# Fitting a nanobody to RsmG, mutation by mutation

A tryptophan on a helix is the landmark of this site on bacterial ribosomal RNA small subunit methyltransferase G (RsmG). The starting nanobody gathers around its ring and reaches a neighbouring serine, aspartate and histidine. All structures and outcomes here are predictions, with no measured affinities behind them.

Target sequence: MSKPDKREVEKFRSLLNRFGIELSWDQTHKVDIFLDELEEWSKKFNLTGLSSRQSIINELLIDSMMPAPYIPDKGNLLDIGSGAGFPGIPIKICKPGLQCQLMEPNAKKISFLKQVIRLADLEKVDVIKGRIGEEESLLHPEGYDVVTSRGLAPLPQFLTWGAPHLTPGGLIVAFLGSQVEEAMKKSVDVIRKHNLFLFKSIAYSLSGKSSERNLLILKRRGNNT

Starting nanobody: QLQLVESGGGLVQAGGSLRLSCTASGSTGAMGWFRQGPGKEREFVAYITHDMRPAYYADSVKGRFTISRDNAKNTLYLQMNSLKSEDTAVYYCAAQRNPTDASKVWGKGTRVTVSS

In silico complex, binder last:
């Protein structure tokens, strides 16, 4: 199915609403643009590793929007290894007041991201070429209020790369499967080193058949806390 | 207080056409049409985004109805062609206050009756 299906969009919105996330009709349209571009560009190269619009919705899009109730409406966001735009683009659609940088080393993915930004009329979003830990000259030296990444690396490595770029009180958002306790145990040293603490841990499942998913949000202690 | 006023309802013969209008008291996000037939629940008909065009339609009206808007006049339109008796309903305008507000504001409705 290459065209928007109203039933899929309504199921998507209804499912998000169960988690306290309500999209306007205008935001829903921007999601449709994003999904349409994903399908179109996937005819030529693999952006997501997924073969269907429904799989992209279930495996990437819904998860990417889950952080929205817990992050600020304004400030700077860095999405490390943004890839096909997950979670950066969905979060930006939910939170249009954020100033976002989507960091991605691959030129074809960068071109895709820029096309989505243009077609969906997303403002205050830049795509920067680079790999975290290597090519960091384009990052804001003042840091970020939110750092996100999905599927880039195990939790300890993601924290090692992302935590140095947090402002005081900043949030770092991780998407995990069922192995949260093990990931946290492996991260104890980096959490302590960067003065982080667990702010939110949210377990969820989209259906009785799907594996448990976990949203983990760590926070850097503020200067007065 | 955002307010919506529909107009253009009336009696029309099956196969005929009718154009509904909805004027908003100020700027809005997306706007749309819903309808409630006799003994039925209110159902979605169509909506159109603030600044993007494509419109979205219920399957039952695709190809027969066209939604449009004029943002300079804060006015939403529904052109209804090839009308059928099952299109008989009270038609309600709905709007969202801005592009990021999911809440809907409703008009009072305008009645459309399609006779055989």
């Amino acid at each position: 199915m290459s065209k928007p299906d109203k039933r899929e969009v309504e199921k998507f919105r209804s499912l998000l609403n169960r988690f306290g996330i309500e999209l306007s009709w205008d935001q829903t349209h921007k999601v449709d643009i994003f999904l349409d571009e994903l399908e179109e560009w996937s005819k030529k190269f693999n952006l997501t590793g997924l073969s269907s619009r429904q799989s992209i919705i279930n495996e990437l899009l819904i998860d990417s929007m889950m952080p929205a109730p817990y992050i600020p409406d304004k400030g700077n966001l860095l999405d490390i290894g943004s890839g096909a735009g997950f979670p950066g683009i969905p979060i930006k659609i939910c939170k249009p007041g954020l100033q976002c940088q989507l960091m991605e080393p691959n030129a074809k993915k960068i071109s895709f991201l820029k096309q989505v930004i243009r077609l969906a009329d997303l403002e205050k979003v830049d795509v920067i070429k680079g790999r975290i830990g290597e090519e960091e000259s384009l990052l804001h030296p003042e840091g970020y209020d939110v750092v996100t990444s999905r599927g880039l690396a195990p939790l300890p490595q993601f924290l090692t790369w992302g935590a140095p770029h947090l402002t005081p009180g900043g949030l770092i958002v991780a998407f995990l499967g069922s192995q949260v306790e093990e990931a946290m145990k492996k991260s104890v040293d980096v959490i302590r080193k960067h003065n982080l603490f667990l702010f939110k841990s949210i377990a969820y499942s989209l259906s009785g058949k799907s594996s448990e998913r976990n949203l983990l949000i760590l926070k850097r202690r503020g200067n007065n806390t | 207080q955002l307010q919506l006023v529909e107009s253009g309802g009336g009696l029309v013969q099956a196969g005929g056409s009718l154009r509904l209008s909805c004027t908003a008291s100020g700027s809005t996000g997306a706007m749309g049409w819903f309808r409630q037939g006799p003994g039925k629940e209110r159902e979605f008909v169509a909506y159109i985004t603030h600044d993007m065009r494509p419109a979205y339609y219920a399957d039952s009206v695709k190809g027969r109805f066209t939604i449009s808007r004029d943002n300079a006049k804060n006015t939403l339109y529904l052109q209804m062609n090839s009308l059928k008796s099952e299109d008989t309903a009270v038609y309600y305008c709905a709007a969202q206050r801005n592009p990021t507000d999911a809440s809907k504001v409703w008009g009072k409705g305008t009645r459309v009756t399609v006779s055989s």

Residues are numbered sequentially along each chain, without an antibody numbering scheme, which makes that tryptophan Trp25. Each mutant is built from and compared with the working design, the best variant so far.

## p.Asp101Leu

Q: Binder Asp101 only grazes target Ser24. What happens when leucine replaces it?

A: The mutant comes out far behind in the prediction, with no reliable binding pose. So faint a contact does not explain this, though aspartate may help shape its own loop.

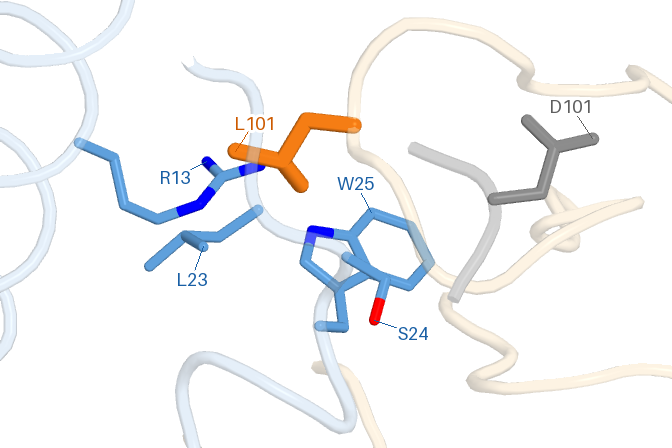
Overlay of p.Asp101Leu on the earlier pose, with the old side chain gray, the new one orange, and target Arg13, Leu23, Ser24 and Trp25 blue. Dashes in these pictures mark polar contacts in a single prediction; the discussion ignores those that don't recur across predictions.

## p.Ala30Val

Q: Binder Ala30 rests against target Trp25 and makes a backbone hydrogen bond to target Asp26. How does valine fare here?

A: It falls far behind, and the modelled complex becomes uncertain. The space beside the tryptophan is probably too tight for a branched side chain.

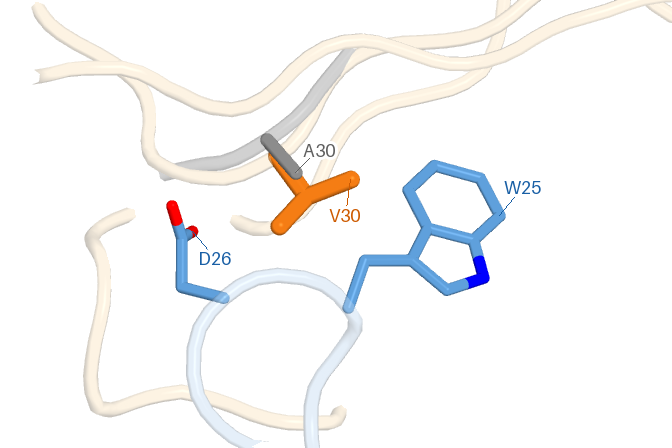
Overlay of p.Ala30Val on the earlier pose, beside target Trp25 and Asp26.

## p.Pro54Tyr

Q: Binder Pro54 lies against His29 on the target helix. What does tyrosine do in its place?

A: Tyrosine comes out ahead in the prediction and joins the working design. It keeps the His29 contact and reaches target Lys6, suggesting that its long aromatic side chain covers more surface. Elsewhere, binder Asp59 gains a salt bridge to target Arg7, and binder Asp51 no longer sits near the like-charged target Asp121, although binder Tyr56 loses its hydrogen bond to His29.

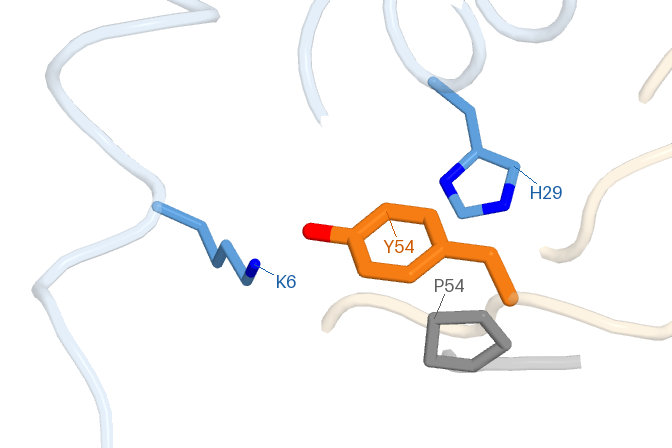
Close-up of p.Pro54Tyr with target Lys6 and His29.

## p.Lys104Leu

Q: Binder Lys104 leans on target Trp25. How does uncharged leucine compare?

A: The prediction puts it behind. Leucine still touches Trp25, but surrounding contacts shift. Binder Tyr56 regains its bond to target His29 and binder Ala102 meets target Leu23, while binder Thr49 leaves target Asp26 and binder Arg53 loses a hydrogen bond to the backbone of target Leu119. Those losses may outweigh the gains.

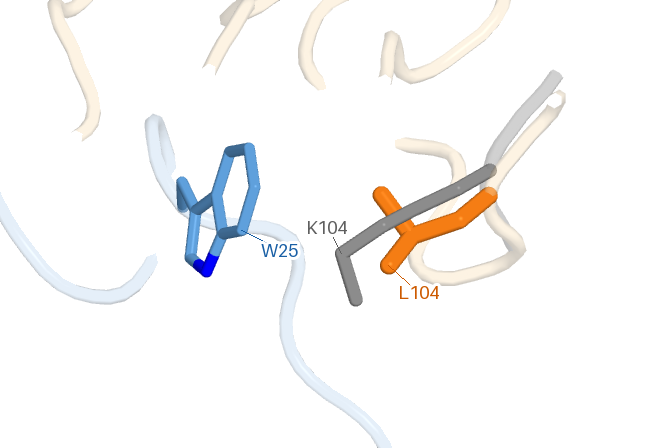
Close-up of p.Lys104Leu with target Trp25.

## p.Thr100Ile

Q: Binder Thr100 touches Gln27 and Pro96 of the target. What if it becomes isoleucine, similarly branched but nonpolar?

A: This mutant comes out behind in the prediction. Isoleucine touches the same residues, so the contacts leave the result unexplained.

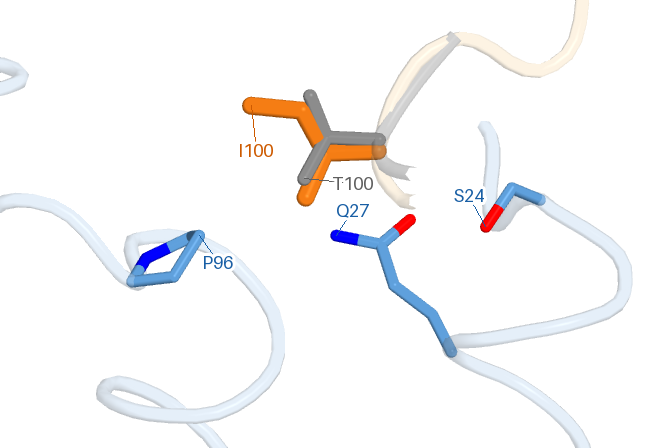
Close-up of p.Thr100Ile with target Ser24, Gln27 and Pro96.

## p.Tyr47Phe

Q: In the working design, binder Tyr47 sits against target Trp25 and hydrogen-bonds to target Glu10. What follows when phenylalanine removes its hydroxyl?

A: The design drops far behind in the prediction. The ring still meets Trp25, but the Glu10 bond is gone. Binder Asp59 also loses its salt bridge to target Arg7, while binder Phe44 picks up target Lys6. The hydroxyl probably helps anchor this edge of the interface.

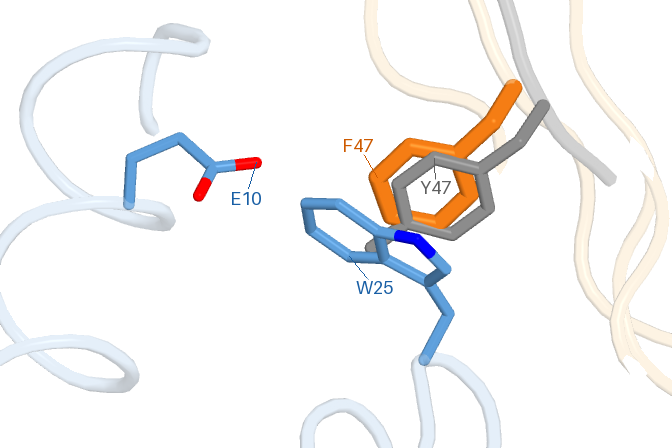
Close-up of p.Tyr47Phe with target Glu10 and Trp25.

## p.Ala102Thr

Q: Binder Ala102 contacts Glu22 in a target loop. Where does threonine rank?

A: It ranks far behind, and the prediction settles on no dependable pose. A larger, branched residue may crowd the place where the binder meets this loop.

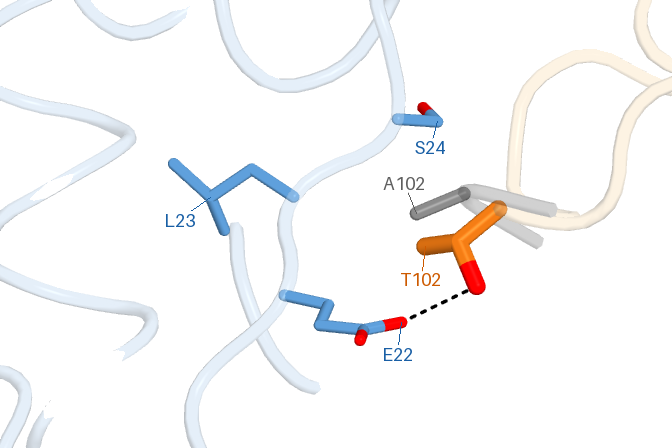
Close-up of p.Ala102Thr with target Glu22, Leu23 and Ser24.

## p.Tyr47Arg

Q: Binder Tyr47 links target Glu10 and Trp25. What does positively charged arginine make of these neighbours?

A: Arginine lands far behind in the prediction, without a convincing docked arrangement. It could in principle pair with glutamate, but this result and the phenylalanine one suggest that the position needs both a ring and a hydroxyl.

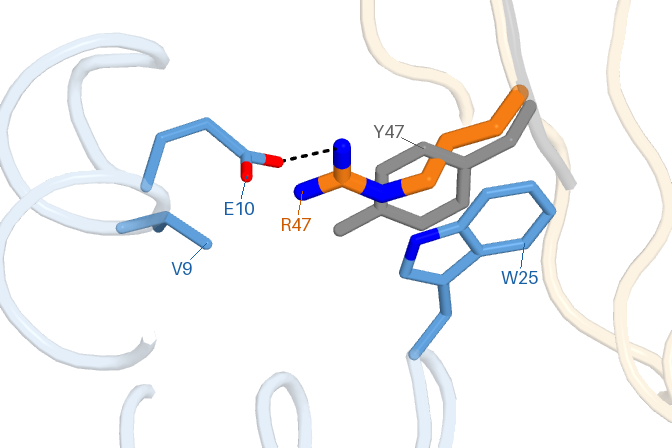
Close-up of p.Tyr47Arg with target Val9, Glu10 and Trp25.

## p.His50Gly

Q: Binder His50 hydrogen-bonds to target Asp26 through its backbone. What is the effect of glycine, which has no side chain?

A: Glycine comes out behind in the prediction, although the bond survives. The contacts offer no explanation, but added flexibility may make the backbone harder to hold in place.

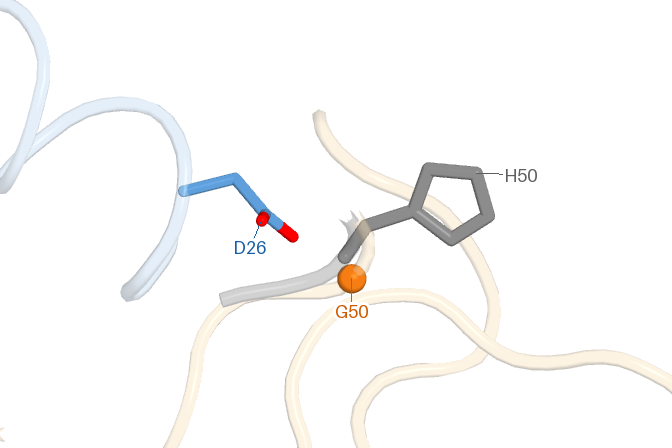
Close-up of p.His50Gly with target Asp26.

## p.Gly29Tyr

Q: Binder Gly29 just brushes target Asp26. How does the design respond to tyrosine there?

A: It ends up far behind in the prediction, and its placement on the target is uncertain. The ring may not fit, or the loop may need a backbone shape that glycine adopts more easily.

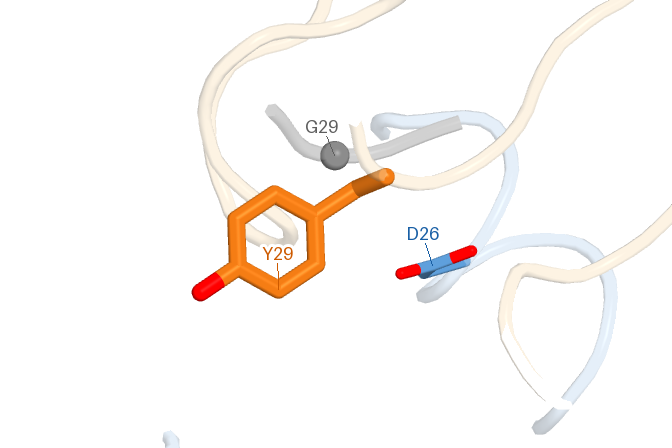
Close-up of p.Gly29Tyr with target Asp26.

## p.Tyr56Phe

Q: Binder Tyr56 now rests on target Lys6. How does phenylalanine do at this position?

A: In the prediction it comes out behind. The Lys6 contact remains, so the cause is unclear. The hydroxyl bonds to target His29 and Asp32 in the starting design, which hints that it suits these polar surroundings.

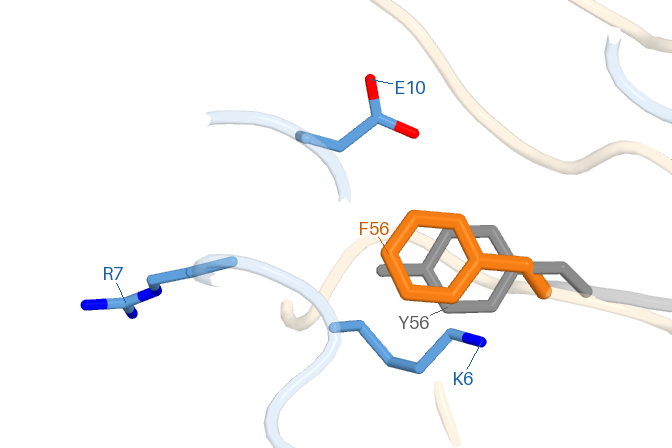
Close-up of p.Tyr56Phe with target Lys6, Arg7 and Glu10.

## p.Thr49Tyr

Q: Binder Thr49 contacts Asp26 and His29 along the target helix. What happens when it becomes tyrosine?

A: The prediction leaves this mutant far behind, with no trustworthy pose. Threonine already reaches the helix, so a much bulkier residue probably pushes the partners apart.

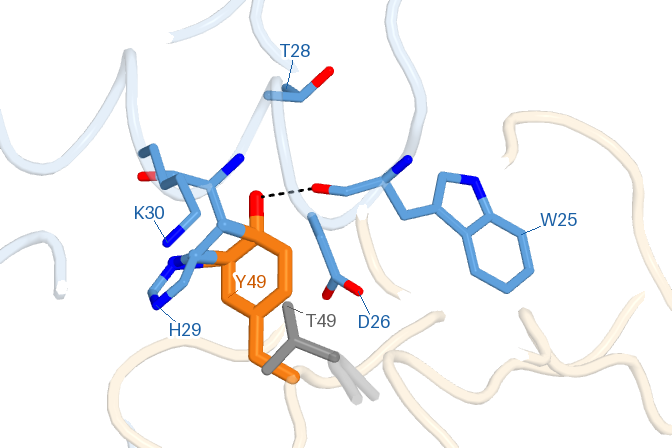
Close-up of p.Thr49Tyr with target Trp25, Asp26, Thr28, His29 and Lys30.

## p.Gln96Trp

Q: Binder Gln96 touches target Ser24 and Trp25 and hydrogen-bonds to the Trp25 backbone. How does a tryptophan of the binder's own compare?

A: It comes out far behind, and no well-defined complex is predicted. A rigid indole probably cannot fit where the slender glutamine does or reproduce its hydrogen bond.

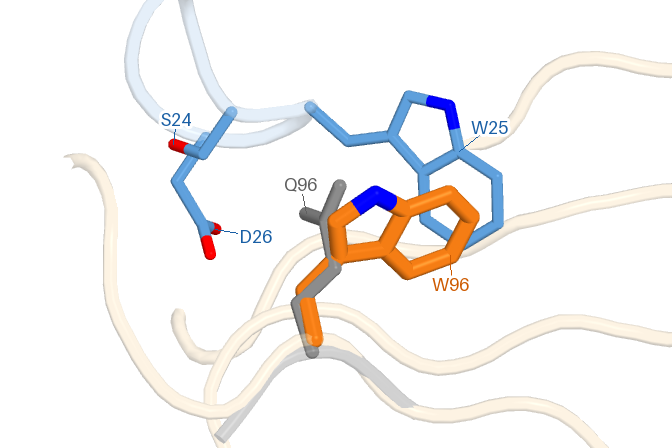
Overlay of p.Gln96Trp on the earlier pose, beside target Ser24, Trp25 and Asp26.

## p.His50Ser

Q: Binder His50 still holds target Asp26 by a backbone hydrogen bond. What changes with serine?

A: Serine moves ahead in the prediction and is carried forward alongside p.Pro54Tyr. It keeps the backbone bond and adds a side-chain hydrogen bond to Asp26. Neither histidine nor glycine makes that bond, so it is the likely advantage. Binder Ala102 also reaches target Leu23, while the salt bridge from binder Asp59 to target Arg7 drops out.

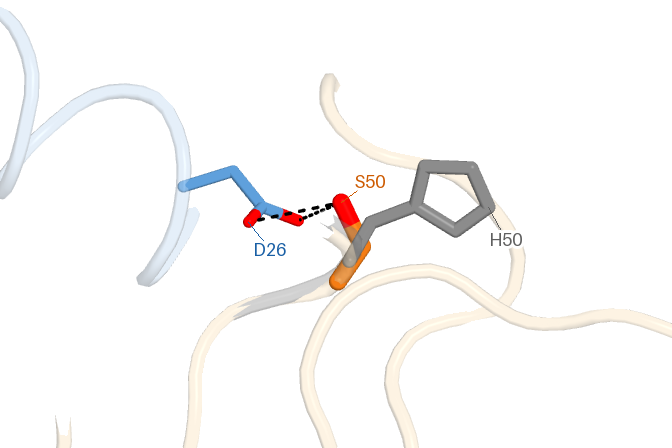
Close-up of p.His50Ser with target Asp26.

## p.Met52Gly

Q: Binder Met52 has no consistent contact with the target. Does replacing it with glycine matter?

A: Yes, the mutant comes out ahead in the prediction and becomes the working design. Glycine has no regular target partner either, so it may act by letting its loop settle differently. Binder Tyr56 now touches and hydrogen-bonds to target Asp32. Against that, binder Thr100 leaves target Gln27, and binder Asp59 approaches the like-charged target Asp5.

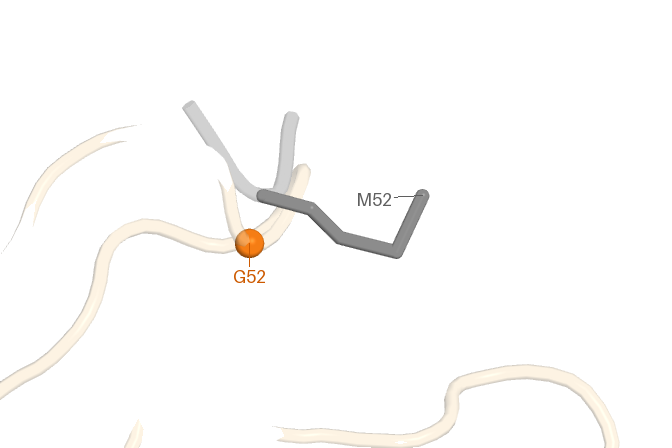
Close-up of p.Met52Gly, with no target residue near enough to draw.

## p.Gln96Pro

Q: Binder Gln96 still lies against target Ser24 and Trp25, bonded to the latter's backbone. What does proline do here?

A: Proline falls far behind in the prediction, leaving the pose unresolved. It cannot supply that hydrogen bond and may distort the binder's backbone. Together with the tryptophan result, this points to a need for glutamine's reach and amide group.

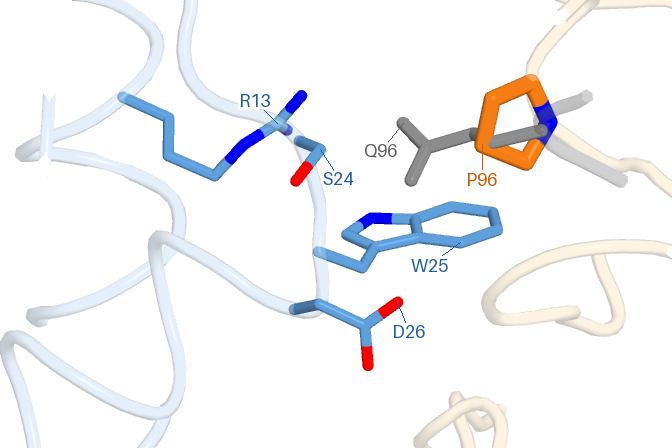
Overlay of p.Gln96Pro on the earlier pose, beside target Arg13, Ser24, Trp25 and Asp26.

## p.Pro54Tyr + p.His50Ser + p.Met52Gly

The best design of the series carries these three mutations and comes out far ahead of the start in the prediction. Its interface is modelled with confidence, and in this final model the salt bridge from binder Asp59 to target Arg7 is present again.

Final nanobody: QLQLVESGGGLVQAGGSLRLSCTASGSTGAMGWFRQGPGKEREFVAYITSDGRYAYYADSVKGRFTISRDNAKNTLYLQMNSLKSEDTAVYYCAAQRNPTDASKVWGKGTRVTVSS

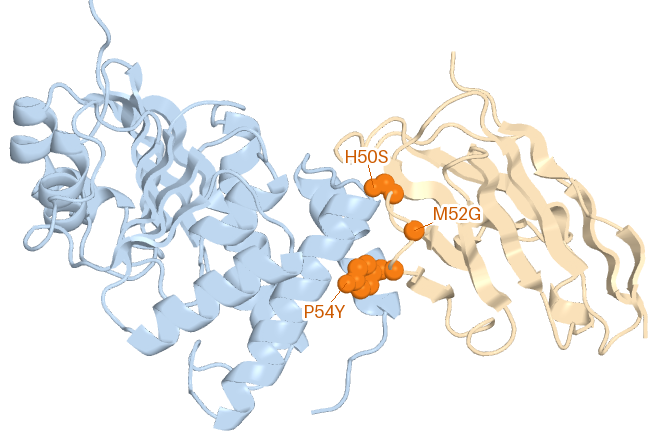
The whole final complex, with the target pale blue, the binder pale orange and the side chains that differ from the start as orange spheres.

## What this target wants from a binder

The predictions favor a close fit around target Trp25, supplied by binder Ala30, Phe34, Tyr47, Gln96 and Lys104. Polar groups appear to matter within that fit: position 47 does best with tyrosine's ring and hydroxyl, 96 with glutamine bonded to the target backbone, and 104 with lysine over leucine.

Along the same helix, they favor a small hydrogen-bond donor at binder position 50 facing target Asp26, and tyrosines at binder positions 54 and 56 against target His29, with Tyr56 also bonding to target Asp32. Just off the interface, glycine is preferred to methionine at binder position 52.

They disfavor extra bulk at binder positions 29, 30, 49 and 102, and the hydrophobic replacements tried at 100 and 101. The strongest predicted binding comes from keeping side chains small where the chains run close and preserving the polar groups around the tryptophan.